The target is required for excision 1-B domain-containing protein isoform X2 from Oncorhynchus, the genus of Pacific salmon and trout, and the sequence used here may be just one domain of it. The site is mostly helical, with hydrophobic side chains flanked by charged ones.

Target sequence: MVPTDFQTLVHRFYAVQAERVEAYRLFDEGHEAYLRTGPHYDFDHYRQLVHEITQAFCGLSKEVLEIKERLHQDFDRPDLSEHIDKLQKKEKQKLELAMISRIRCVTEELEQIPARPVAL

Starting design, a 67-residue minibinder with two helices: MSDKEEKELRKEIDEIFDELIKKLKKKIKENSDDDDDDDILEKFKKQLQVLLILKSMAQVLFNHNNS

Computed backbone of the complex, before any changes:
């Protein structure tokens, strides 16, 4: 069944992006809340938050792939499908940098995380 | 941003995780041999738990796109 017109598909993509913004906000707030539970760190709560955030990002990525495929196959817009691919690559880099930021916070007393590789 | 450059970045991030985990395990062992400073040891153990969770998240989010 082909339930969706073009405008609805575009609105779904923007909704996914808004949900990503919220997921990053929750990740930041949850990490800071965990750090404030020191010296008796509430690891169990943080572990569940990280799991839920991981599942959210996975689900959002799956929805974007469906949108991308439908733009190409159902609406003959491979140009938009390619733009989504480029945005997904930037989204992965943003998430990688957010992960490095959390690592740095956790390990600051051990030593500085080495400088970024030559890619930049 | 090429696919090759992104794969190299992911490999380097994995190496950073593994290096930090190894250093934390060493710090835990060293502090277990001392006068048993429980506050420092507990802090290192919690830091290790957080790194392992974050490594797990990275593996789920990034490695599913590689063959």
């Amino acid at each position: 069944m082909v339930p969706t017109d073009f405008q609805t598909l575009v609105h779904r993509f923007y909704a996914v992006q808004a949900e990503r913004v919220e997921a990053y906000r929750l990740f930041d707030e949850g990490h800071e809340a965990y750090l404030r539970t020191g010296p008796h760190y509430d690891f169990d709560h943080y572990r569940q938050l990280v799991h839920e955030i991981t599942q959210a990002f996975c689900g959002l990525s799956k929805e974007v792939l469906e949108i991308k495929e439908r733009l190409h196959q159902d609406f003959d817009r491979p140009d938009l499908s390619e733009h989504i691919d480029k945005l997904q690559k930037k989204e992965k880099q943003k998430l990688e940098l957010a992960m490095i930021s959390r690592i740095r916070c956790v390990t600051e007393e051990l030593e500085q995380i080495p400088a970024r590789p030559v890619a930049l | 941003m090429s696919d090759k450059e992104e794969k190299e970045l992911r490999k380097e991030i994995d190496e950073i995780f593994d290096e930090l985990i190894k250093k934390l395990k060493k710090k835990i062992k060293e502090n277990s041999d001392d006068d048993d400073d429980d506050d420092i040891l507990e802090k290192f153990k919690k830091q290790l738990q957080v790194l392992l969770i974050l490594k797990s998240m990275a593996q789920v989010l990034f490695n599913h796109n590689n063959s």

Every structure here is computed, and every shift in binding is a prediction with no measurement behind it. Swaps always name binder residues, and each variant is built on and compared with the baseline, the best design so far.

The first variant combines Glu12Val, Lys23Leu and Met57Tyr. Glu12 grazes target Pro117, Lys23 forms a salt bridge with target Glu111, and Met57 nestles among target Phe27, Val50, Thr54, Phe57 and Met99. It underperforms in silico and yields no reliable pose. A rigid tyrosine may fit poorly where methionine can flex, though the lost charge pair could also matter.

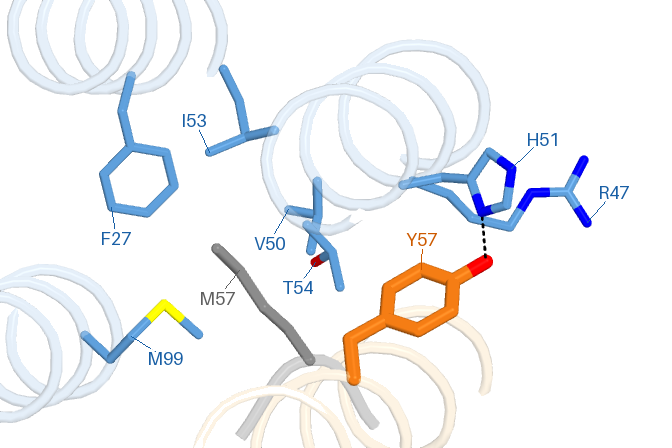
Met57Tyr near target Phe27, Val50, Thr54 and Met99, with the old side chain gray, the new one orange and target residues blue. Each close-up shows one of several predicted models, with close polar atoms joined by dashes; the discussion ignores those that don't recur across predictions.

Met1Phe comes with Leu61Phe. Met1 touches target Gln93, while Leu61 lies against target Thr54, Phe57 and Leu95. The pair is predicted to be damaging, and the binder's placement becomes uncertain. One possibility is that a ring crowds the space leucine occupies.

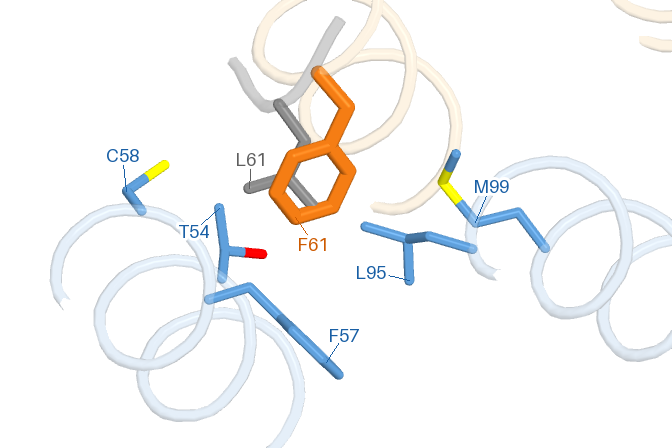
Leu61Phe with target Thr54, Phe57 and Leu95.

Gln47Gly removes a side chain that rests on target Val106 and hydrogen-bonds to its backbone. This variant underperforms in silico, with no trustworthy complex. Glycine gives up those contacts and probably loosens the second helix too.

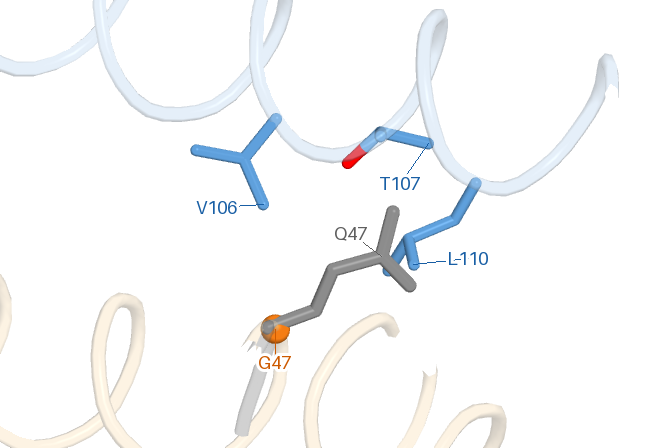
Gln47Gly beside target Val106, Thr107 and Leu110.

Leu9Ser and Leu54Asn make two leucines polar. Leu9 meets target Glu96 and Pro117, and Leu54 meets target Phe27, Met99 and Arg102. The prediction is that they are damaging together, and no clear pose emerges. Burying an amide in the largely greasy surroundings of position 54 is a plausible cost.

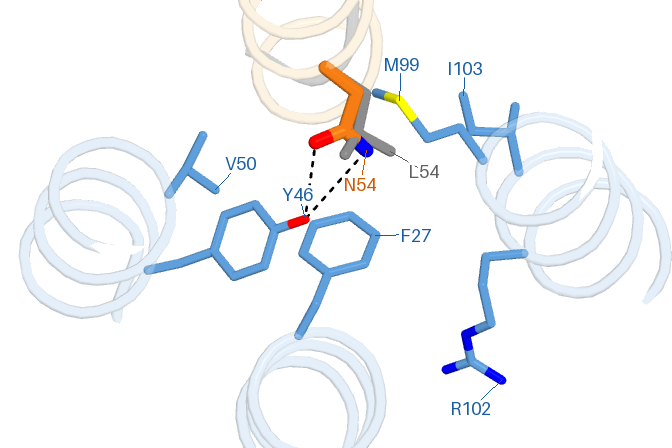
Leu54Asn among target Phe27, Met99 and Arg102.

Next are Lys43Glu and Leu51Ser. Lys43 pairs with target Glu109, and Leu51 covers target Ile103, Val106 and Thr107. In silico the combination underperforms, leaving the docking unresolved. Charge repulsion, lost hydrophobic cover or both could be responsible.

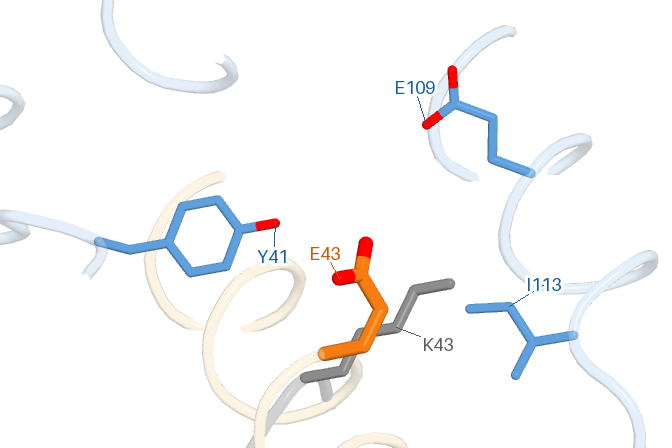
Lys43Glu near target Tyr41, Glu109 and Ile113.

Leu9Arg changes only the leucine beside target Glu96 and Pro117. It is predicted to be advantageous and becomes the baseline. Arg9 forms a salt bridge with target Glu96 and touches target Gln93, while binder Ala58 and Phe62 gain contact with target Met99. A positive charge likely suits this acidic neighbor better than a hydrocarbon does.

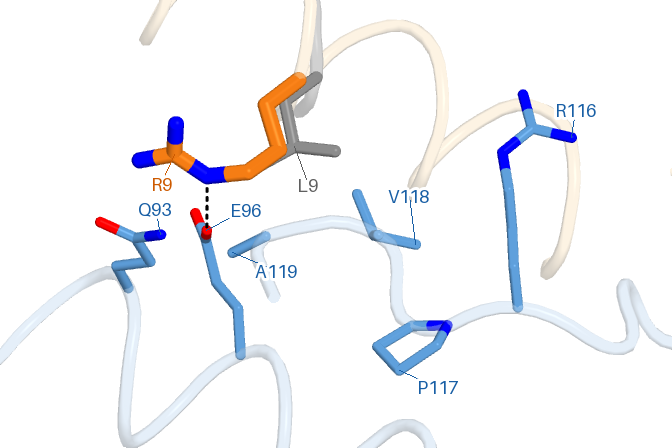
Leu9Arg with target Gln93, Glu96 and Pro117.

Arg9Tyr, Met57Val and Asn66Trp follow. Arg9 holds that salt bridge, Met57 sits by target Phe27 and Phe57, and Asn66 only brushes target Lys92. The trio underperforms in silico and cannot be placed reliably. Tyrosine forfeits the charge pair and valine lacks methionine's reach, but no one swap can be singled out.

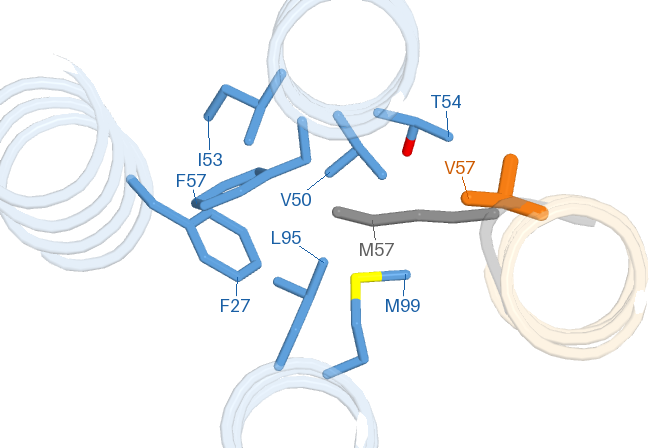
Met57Val among target Phe27, Val50, Phe57 and Met99.

Ile13Tyr, Glu19Gln and Leu20Asp all fall on the first helix. Ile13 contacts target Glu96 and Ile100, Glu19 has no lasting partner, and Leu20 touches target Ile113. The set is predicted to be damaging, with no dependable pose. Aspartate may be costly on a hydrophobic face, and tyrosine may be too bulky.

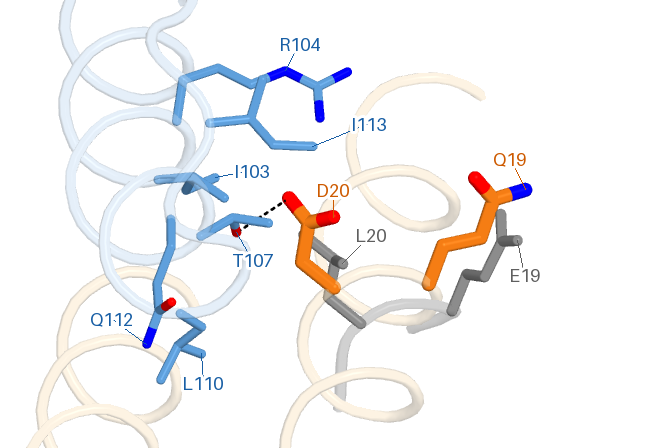
Leu20Asp and Glu19Gln near target Thr107, Leu110 and Ile113.

Glu6Ser is paired with Leu54Asn. In this baseline Glu6 forms a salt bridge with target Lys92, and Leu54 leans on target Phe27 and Arg102. The variant underperforms badly in silico, and its position is undefined. Suspicion falls on Asn54, now shared by two weaker variants, although it is never tested alone.

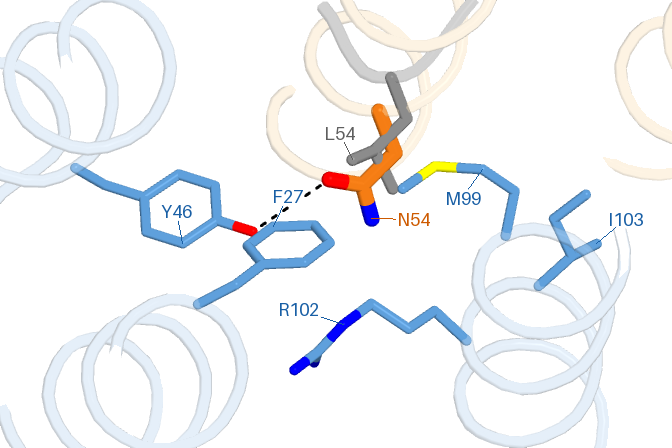
Leu54Asn beside target Phe27, Tyr46 and Arg102.

Another variant brings together Ile53Val, Phe62Leu and Asn66Tyr. Ile53 touches target Phe43, Arg47 and Val50, Phe62 spans target Lys92, Leu95, Glu96 and Met99, and Asn66 skims target Lys92. It outperforms the baseline in silico and replaces it. Val53 keeps the same partners, and Leu62 stays against target Glu96 while its backbone hydrogen-bonds to target Lys92. Tyr66 reaches target Ser61, Gln88, Glu91 and Lys92, with a backbone hydrogen bond to that glutamine.

Elsewhere, binder Phe44 and Gln47 settle against target Leu110 as binder Lys27 leaves it. Binder Lys43 trades its salt bridge for contact with target Ile113, and binder Gln47 loses its bond to target Val106. The tyrosine's wider footprint may help, but the credit belongs to the set.

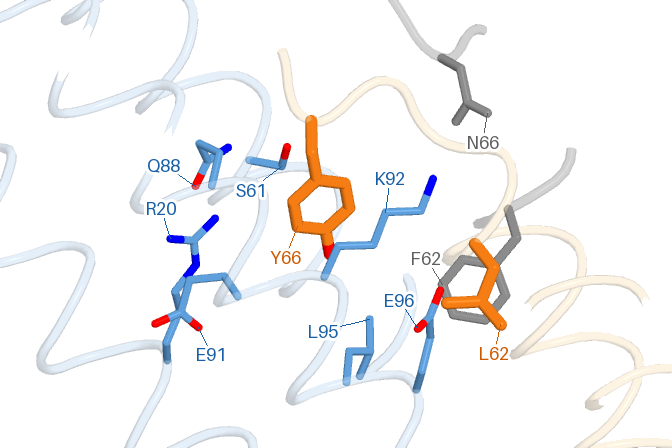
Asn66Tyr and Phe62Leu with target Gln88, Glu91, Lys92 and Glu96, the old binder overlaid on the new pose.

Leu61His and Tyr66Phe alter the same end of the binder, where Leu61 contacts target Thr54, Phe57 and Leu95 and Tyr66 lies along target Glu91 and Lys92. They are predicted to be severely damaging, and no convincing pose remains. A polar ring in leucine's hydrophobic niche seems the larger disturbance, though the missing hydroxyl may contribute.

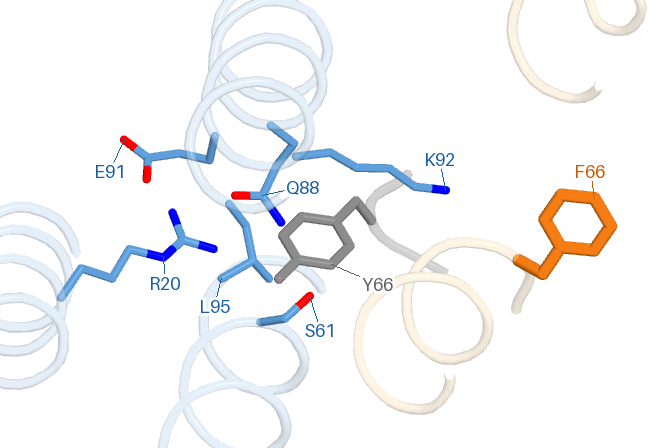
Tyr66Phe near target Ser61, Glu91 and Lys92, the variant overlaid on the earlier design's pose.

Ile16Gln accompanies Lys43Arg. Ile16 makes only glancing contact with target Ile103, and Lys43 rests against target Ile113. This pair outperforms in silico by a wide margin and is the new baseline. Gln16 lies against target Ile103, and Arg43 keeps its partner while also touching and hydrogen-bonding to target Tyr41.

Binder Leu20, Lys23 and Ala58 pick up target Val106, Leu110 and Met99, respectively, while binder Gln47, Leu54 and Tyr66 lose target Leu110, Met99 and Gln88. Arginine's long, hydrogen-bonding side chain may anchor the target loop, but its share cannot be separated from glutamine's.

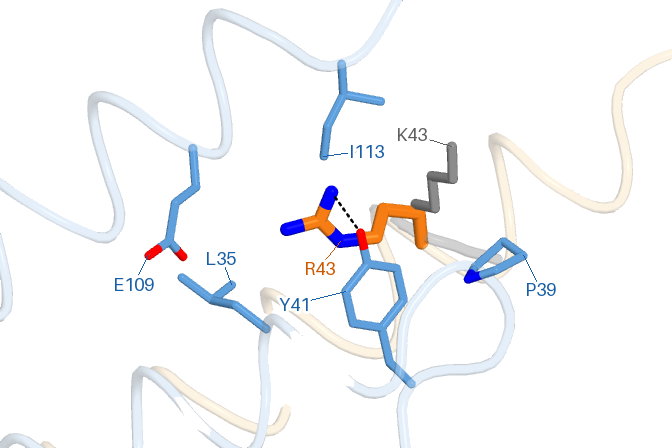
Lys43Arg with target Tyr41, Glu109 and Ile113.

Gln47Asn, Val53Trp and Met57Ile reshape the second helix. Gln47 now hydrogen-bonds to target Glu109, Val53 touches target Phe43, Arg47 and Val50, and Met57 retains its hydrophobic cluster. The variant falls far behind, underperforming in silico without a credible pose. A shorter amide, a bulky indole and a branched replacement for methionine could each spoil the fit.

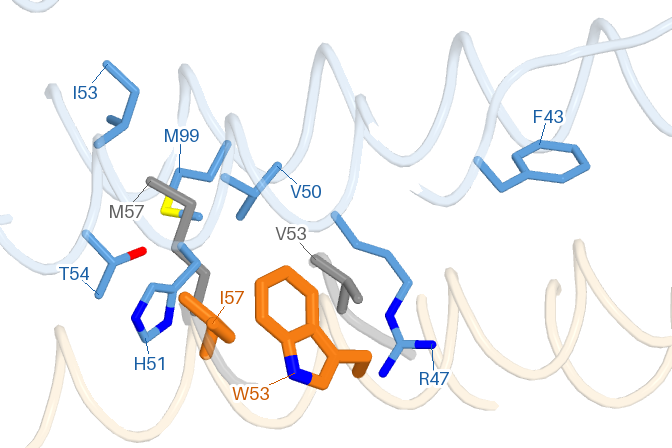
Met57Ile and Val53Trp near target Phe43, Arg47, Val50 and Met99.

Asp34Ser changes a binder loop residue with no consistent target contact. It is predicted to be tolerated, with no real gain, so the baseline stays. Serine finds no partner either, which likely explains the indifference.

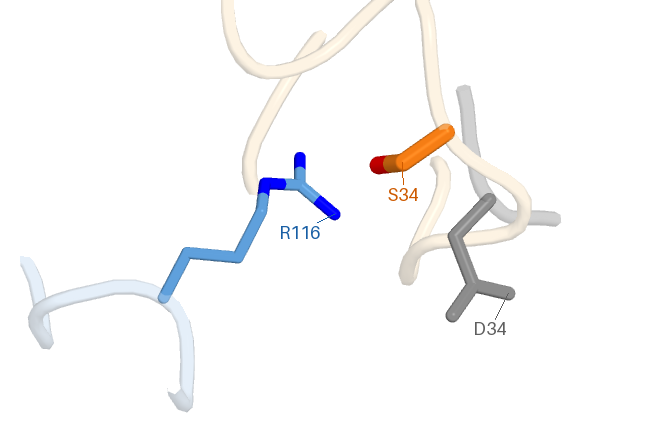
Asp34Ser with target Arg116.

Met1Gln and Asp36Gly involve the binder's N-terminus and loop, and neither old residue holds on to the target in this baseline. The computed result is essentially level, and the swaps are dropped. Both replacements also remain free, presumably outside the interface.

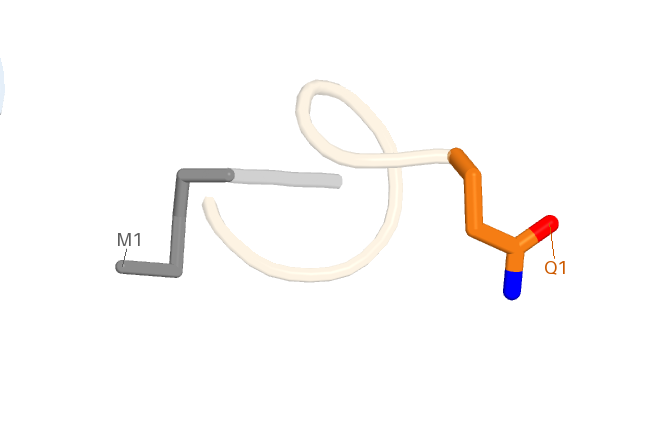
Met1Gln, the old binder overlaid on the new pose, with no target residue close enough to draw.

Leu24Ser shortens a first-helix side chain that contacts target Leu110. On its own it is predicted to be highly damaging, and the complex loses its defined pose. The leucine pairing probably secures this end of the interface, and Leu24 may also help hold the binder's helices together.

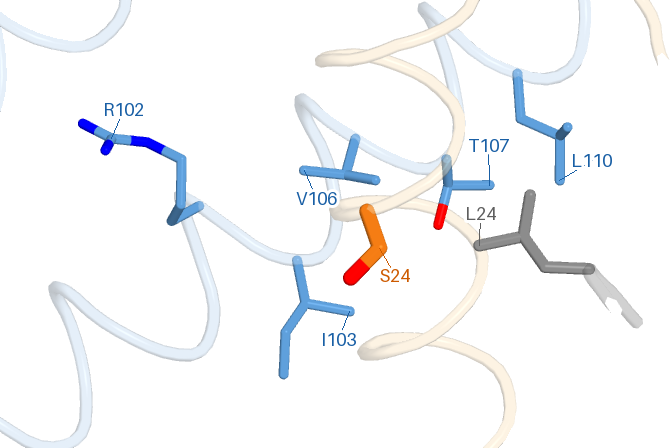
Leu24Ser near target Val106, Thr107 and Leu110, the variant overlaid on the earlier design's pose.

Glu6Ser returns by itself, on a baseline where Glu6 has no persistent target partner. The prediction is that it is tolerated, with about the same result, and it is not kept. Ser6 hydrogen-bonds to target Glu96 without evident benefit. That adds to the suspicion of Leu54Asn in the earlier pairing, although the baseline has changed since.

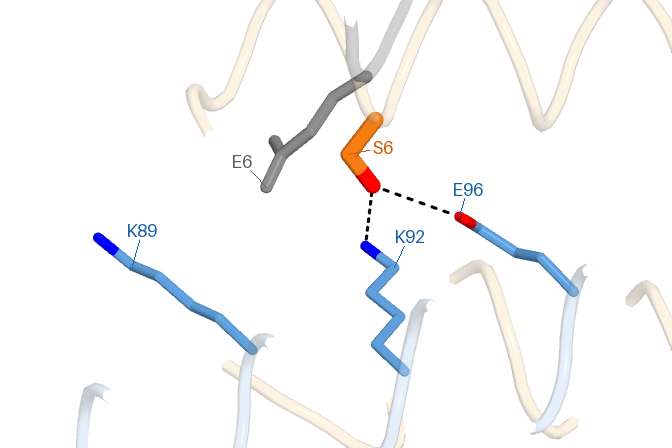
Glu6Ser with target Lys89, Lys92 and Glu96.

Asp39Glu and Glu42Met sit early in the second helix, where neither original residue engages the target steadily. In silico the variant matches the baseline, which is retained. The new side chains stay unengaged, and a new hydrogen bond from binder Lys46 to the backbone of target His40 apparently adds little.

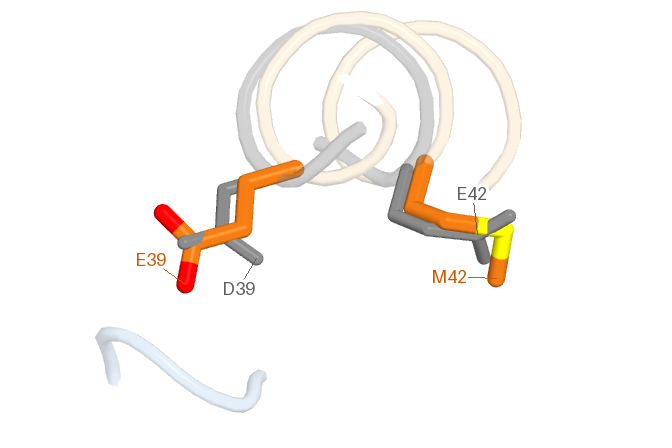
Asp39Glu and Glu42Met, with no target residue near enough to show.

Met1Gln is then combined with Ser32Glu, again replacing residues without stable target contacts. Both are predicted to be tolerated together, but bring no advantage and are not carried forward. Neither gains a partner, consistent with exposed positions.

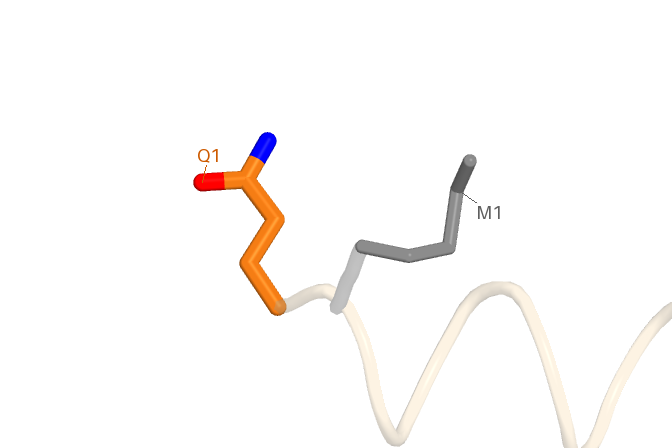
Met1Gln, the old binder overlaid on the new pose, with no target residue in drawing range.

The best design overall carries Leu9Arg, Ile16Gln, Lys43Arg, Ile53Val, Phe62Leu and Asn66Tyr. It far outperforms the start in silico, and its interface is modelled with confidence.

Final sequence: MSDKEEKERRKEIDEQFDELIKKLKKKIKENSDDDDDDDILERFKKQLQVLLVLKSMAQVLLNHNYS

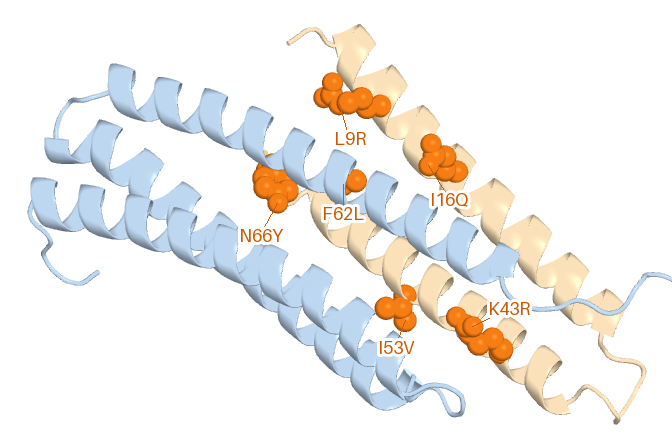
The whole final complex, with the target pale blue, the binder pale orange and side chains that differ from the start as orange spheres.

For this target, the predictions favor a largely aliphatic binding face with polar contacts at its edges. On the second helix, that means flexible Met57 and Leu54 against target Phe27, Leu61 against target Phe57 and Leu95, and a modest side chain at binder position 53. On the first, Ile13, Phe17, Leu20 and Leu24 cover target Ile100, Ile103, Val106 and Leu110, with the clearest evidence for Leu24.

Around this core, the predictions favor binder Arg9 opposite target Glu96 and binder Gln47 within reach of target Glu109. Binder Arg43 at target Tyr41, Gln16 at target Ile103, and Leu62 and Tyr66 by target Lys92 are supported only in combination. Avoid serine at binder position 24 and glycine at 47, and, on evidence from combined swaps, polar residues at 20, 51 and 54, rings at 61 and replacements for Met57. The swaps tried at the binder's N-terminal residue and in its connecting loop offer no predicted gain.